The binder covers a patch of Stage V sporulation protein S made up of an N-terminal strand, the loop after it and a helix faced with small residues, together with parts of the neighbouring strands. All structures and outcomes described here are computed predictions rather than measurements, and real binding may differ.

Target sequence: MEIIKVSSKSAPHAVAGAIANVVREKTMAEIQSVGAGATNQAIKSIAIARGYLAPSGIDIVCVPGFANVDVGGETRTAMRLIVKSI

Starting design, a 94-residue minibinder: DNDDNFWLIFELVIEIVQYVADREDGDDKEELEKLIMKLNIAKNVKSLIEAAKKFAKKTKNPKIKKTIEQIIKALESKNAVEDLKALLKKVKSQ

The binder's first helix lies along the target from Lys5 to Ala11 and reaches across to Gln32, Val34 and Val71. Its second helix meets target His13, Ala14, Gly17 and Ala18 and makes a backbone hydrogen bond with Lys5. Each step makes one substitution in the current lead, initially the starting design.

## Step 1: Met37Gln

Binder Met37, in the second helix, rests against target Gly17 and Ala18. With Met37Gln, predicted binding is essentially unchanged, and methionine stays. Glutamine keeps both contacts and adds a hydrogen bond to target Asn21, which may only repay the cost of taking the amide out of water.

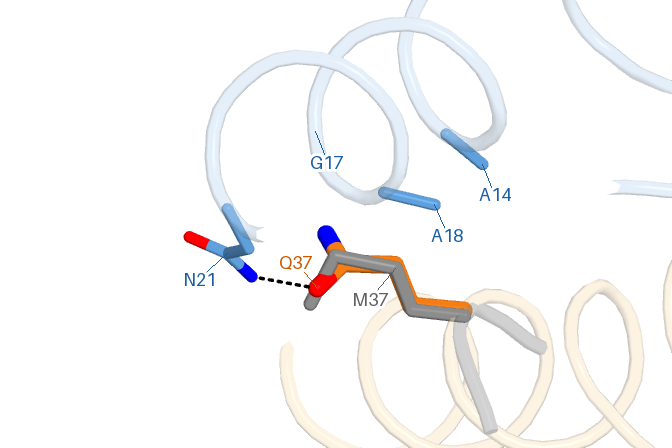
Met37Gln, with the old side chain in gray, the new one in orange, and target Ala14, Gly17, Ala18 and Asn21 in blue. Dashes in these pictures mark polar contacts in a single prediction; a bond that most other predictions lack is treated as absent in the text.

## Step 2: Phe10Tyr

Phe10Tyr adds a hydroxyl to a first-helix ring that lies against target Lys5 and Val6. The variant ranks worse and is dropped. It cannot be placed reliably on the target, perhaps because the hydroxyl would be buried without a partner.

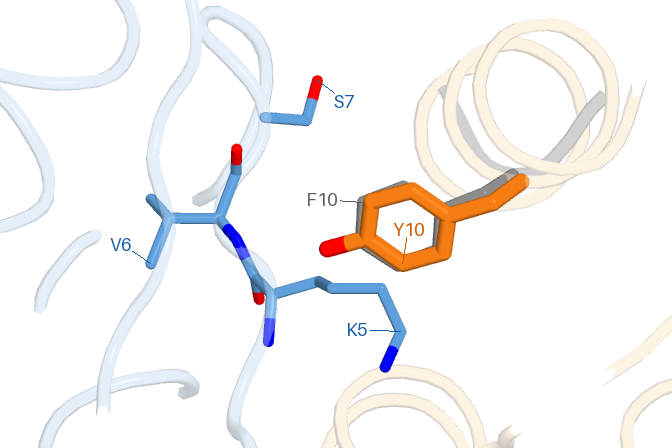
Phe10Tyr beside target Lys5, Val6 and Ser7.

## Step 3: Glu11His

Glu11His replaces a first-helix acid that only grazes target Ser7. Predicted binding is sharply reduced, so glutamate remains. No dependable complex emerges, and the faint original contact does not explain so large a loss.

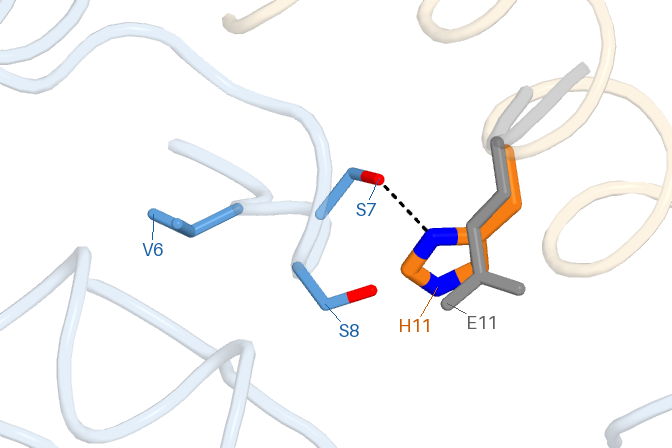
Glu11His near target Val6, Ser7 and Ser8.

## Step 4: Ile36Tyr

In the binder's second helix, Ile36 sits against target Ala14. Ile36Tyr ranks far worse and is discarded. The binder's position becomes uncertain, plausibly because a long aromatic side chain cannot fit where the helices approach closely.

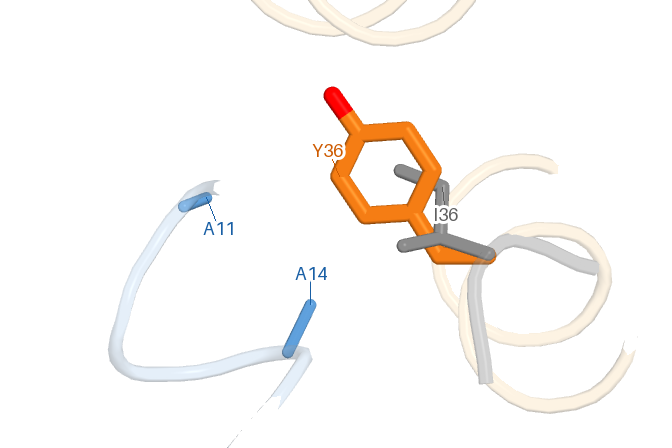
Ile36Tyr with target Ala11 and Ala14.

## Step 5: Gln18Ser

Gln18Ser shortens a first-helix residue that touches target Ala11 and hydrogen-bonds to its backbone. Predicted binding is reduced, and glutamine is retained. Serine bonds to the backbone of target Lys9 instead, and is probably too short to replace the packing against Ala11.

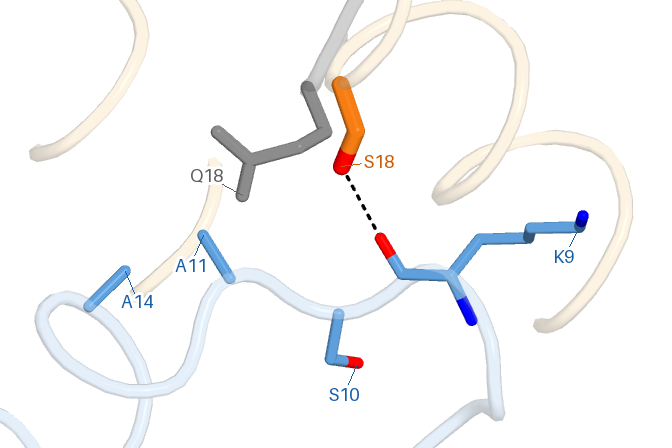
Gln18Ser alongside target Lys9, Ser10, Ala11 and Ala14.

## Step 6: Trp7Arg

Binder Trp7, in the first helix, spans target Lys5, Gln32, Val34 and Val71. Trp7Arg greatly reduces predicted binding and is not kept. The variant has no well-defined placement. Arginine likely covers the valines poorly while bringing a positive charge near target Lys5.

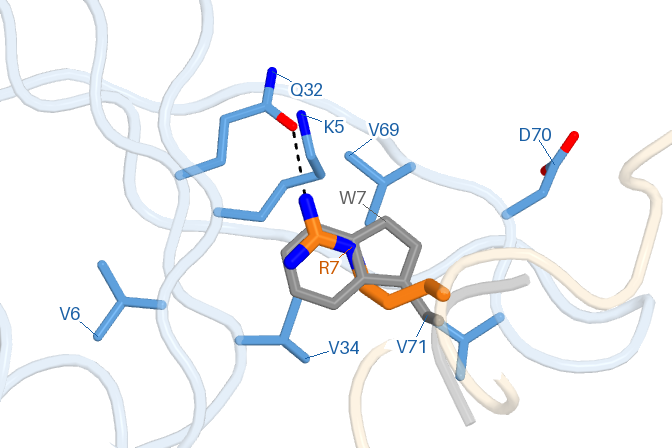
Trp7Arg among target residues including Lys5, Gln32, Val34, Val69 and Val71.

## Step 7: Phe10Trp

Phe10Trp enlarges the binder ring that meets target Lys5 and Val6. It ranks worse, leaving phenylalanine in place. Tryptophan keeps those contacts and reaches target Ser7, and binder Asn40 gains a backbone hydrogen bond to target Lys5, but binder Ile14 loses its contact with Ser7. Taken with the tyrosine result, this suggests a site sized for phenylalanine.

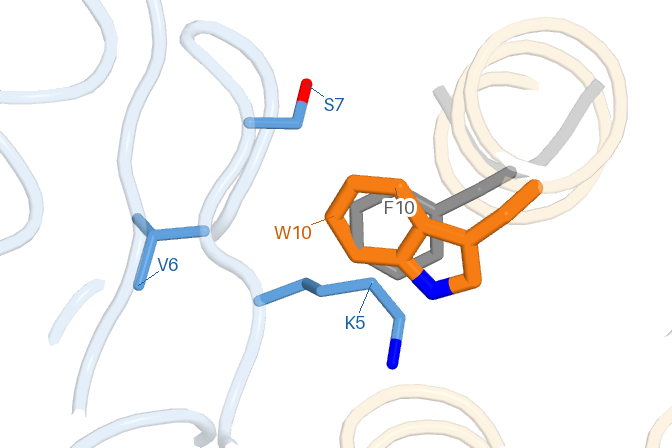
Phe10Trp next to target Lys5, Val6 and Ser7.

## Step 8: Glu33Asp

Binder Glu33, in the second helix, leans on target His13 and hydrogen-bonds to it. Glu33Asp improves predicted binding and becomes the current lead. Aspartate makes the same contacts, so these alone do not explain the gain. Its shorter chain may give up less freedom in holding the carboxylate against the histidine.

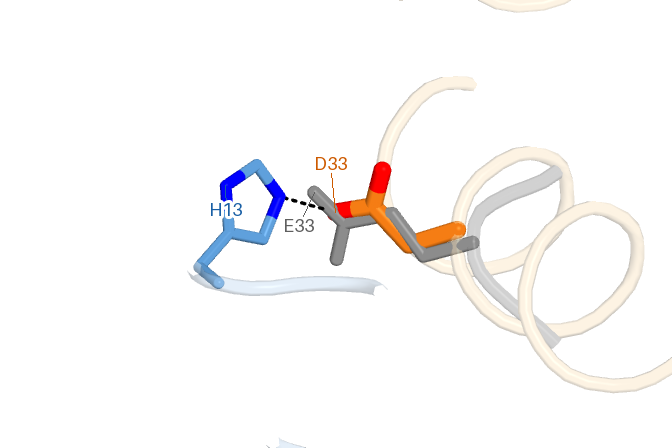
Glu33Asp with target His13.

## Step 9: Asp33Ala

Asp33Ala removes the binder carboxylate that engages target His13. The design ranks far worse than the current lead, which keeps aspartate. With alanine there is no reliable bound arrangement, suggesting that the hydrogen bond both acids provide helps anchor the second helix.

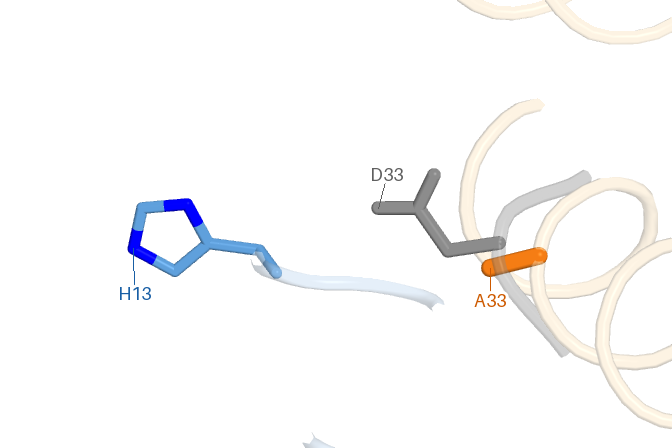
Asp33Ala with target His13.

## Step 10: Asn5Gln

Early in the binder's first helix, Asn5 just brushes target Gly72. Asn5Gln ranks about the same and is not carried forward. Glutamine finds no consistent partner, although binder Phe10 now touches target Ser7. The position appears peripheral.

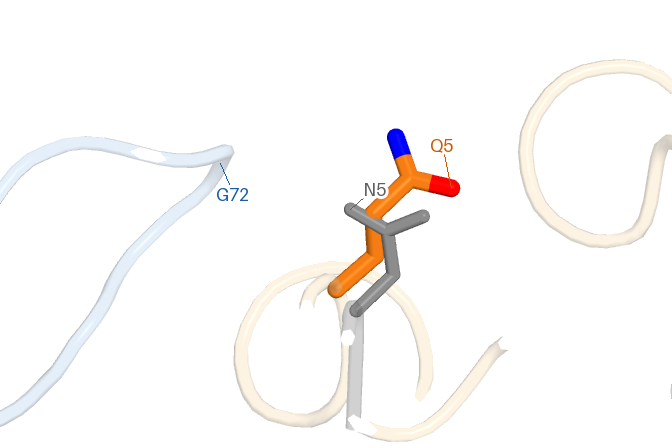
Asn5Gln near target Gly72.

## Step 11: Glu15Asp

Glu15Asp shortens a first-helix acid lying against target Lys9. Predicted binding is about level, and glutamate stays. Aspartate preserves the contact, while binder Lys92 comes close to the similarly charged target Lys9. Either acid seems to serve here.

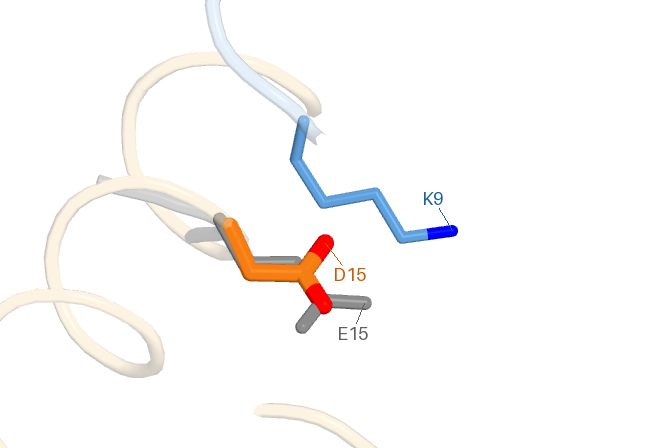
Glu15Asp beside target Lys9.

## Step 12: Lys29Tyr

Binder Lys29, in the second helix, makes only glancing contact with target His13. After Lys29Tyr, predicted binding is much reduced, so lysine is retained. The modelled complex is too uncertain to interpret, and the slight original contact leaves the loss unexplained.

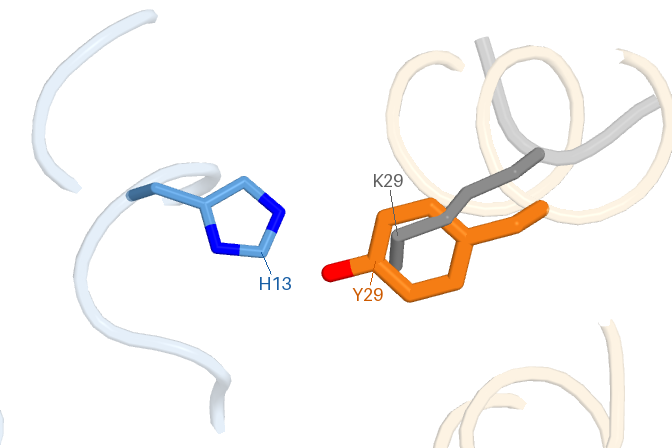
Lys29Tyr near target His13.

## Step 13: Met37Gln with Asp33

Met37Gln now enters the lead carrying Asp33, where the methionine touches target Ala14, Gly17 and Ala18. The ranking hardly moves, and the current lead stands. Glutamine again contacts target Gly17 and Ala18 and hydrogen-bonds to Asn21, but does not pack against Ala14. The polar gain may roughly offset the lost nonpolar contact.

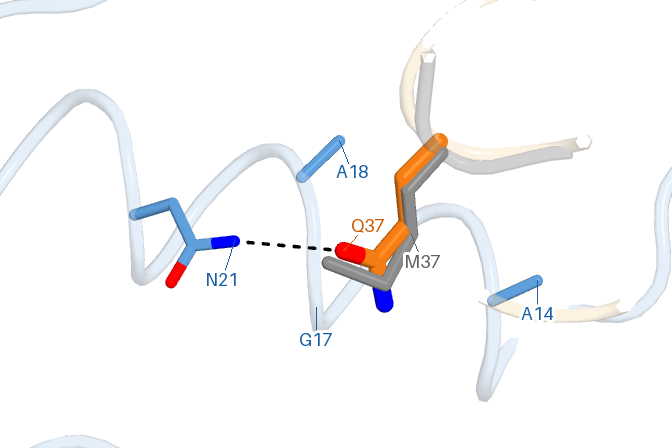
Met37Gln with target Ala14, Gly17, Ala18 and Asn21.

## Step 14: Gln18Ser with Asp33

In the current lead, Gln18 still touches target Ala11 and bonds to its backbone. Gln18Ser ranks worse here too and is set aside. This time serine merely skims target Lys9, supporting the idea that the position needs glutamine's reach.

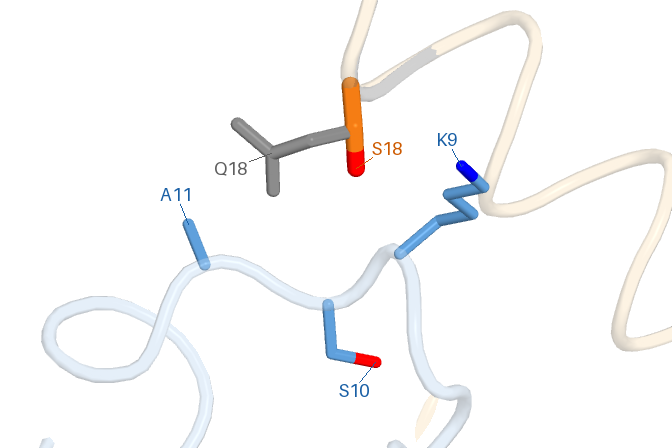
Gln18Ser beside target Lys9, Ser10 and Ala11.

## Step 15: Asn40Trp

Near the end of the second helix, binder Asn40 hydrogen-bonds to the backbone of target Lys5 through both its own backbone and its side chain. Asn40Trp reduces predicted binding severely and is rejected. No trustworthy placement results, and the likely cause is that the double ring is too bulky for the space between the target's strand and helix.

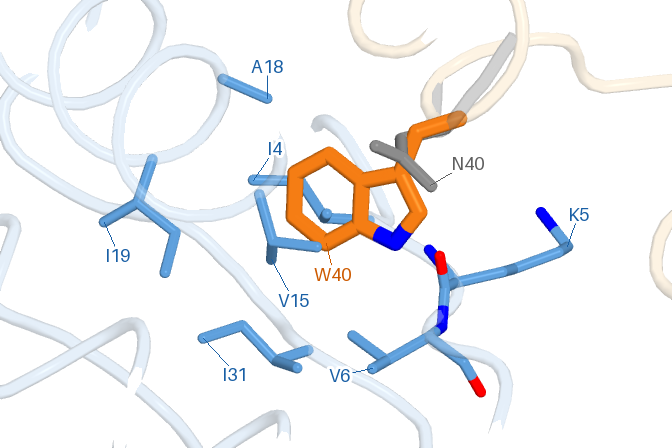
Asn40Trp, laid onto the earlier design's pose, with target Ile4, Lys5, Val6, Val15, Ala18, Ile19 and Ile31.

## Step 16: Asn40His

Asn40His puts an imidazole in place of the binder amide that bonds to the backbone of target Lys5. Predicted binding is greatly improved, and this variant becomes the current lead. Histidine keeps the backbone-to-backbone bond with target Lys5, hydrogen-bonds to Ser10 and nestles against Ser10 and Val15. Elsewhere, binder Ile14 leaves target Ser7, binder Gln18 loses its hydrogen bond to target Ala11, and binder Asp33 stops packing against target His13 while still bonding to it. A single polar ring seems to fill space that asparagine leaves open and tryptophan overfills, outweighing those losses.

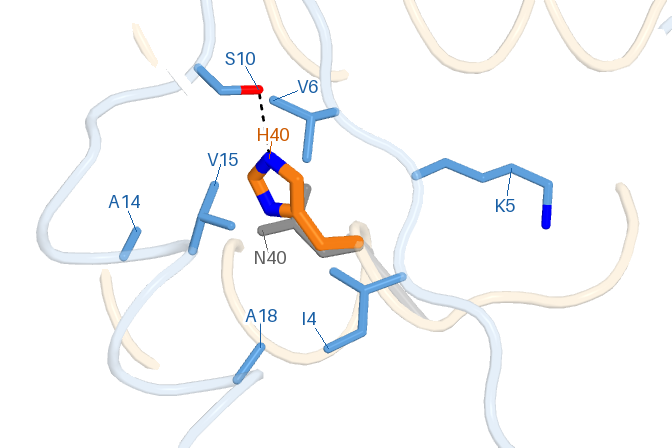
Asn40His among target residues including Lys5, Val6, Ser10, Ala14 and Val15.

## The resulting design and the target's preferences

The best design overall carries Glu33Asp and Asn40His. It ranks far better than the start, and its interface is predicted with confidence.

Final sequence: DNDDNFWLIFELVIEIVQYVADREDGDDKEELDKLIMKLHIAKNVKSLIEAAKKFAKKTKNPKIKKTIEQIIKALESKNAVEDLKALLKKVKSQ

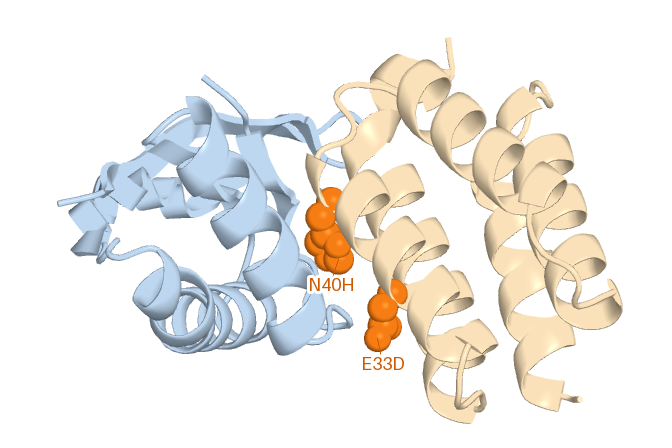
The whole final complex, with the target in pale blue, the binder in pale orange and side chains that differ from the start as orange spheres.

On the binder's second helix, the predictions favor compact polar side chains at two positions. Histidine at 40 reaches target Ser10 and Val15 while its backbone pairs with Lys5. An acid at 33, preferably aspartate, hydrogen-bonds to target His13. Between them, binder Ile36 and Met37 cover the small residues of the target helix, with glutamine doing about as well at 37.

On the first helix, they favor tryptophan at 7 over target Val34, Val69 and Val71, phenylalanine at 10 against target Lys5 and Val6, and glutamine at 18 reaching target Ala11. Binder position 15 accepts either acid and position 5 either amide. Binder Phe6 and Leu8 also touch the target in the final model but remain untested.

The predictions disfavor larger rings at binder position 10, tyrosine at 36, tryptophan at 40, arginine at 7, and trimming 18 to serine or 33 to alanine. They also argue for caution at binder Glu11 and Lys29, where contact is slight yet the substitution tried at each sharply reduces predicted binding.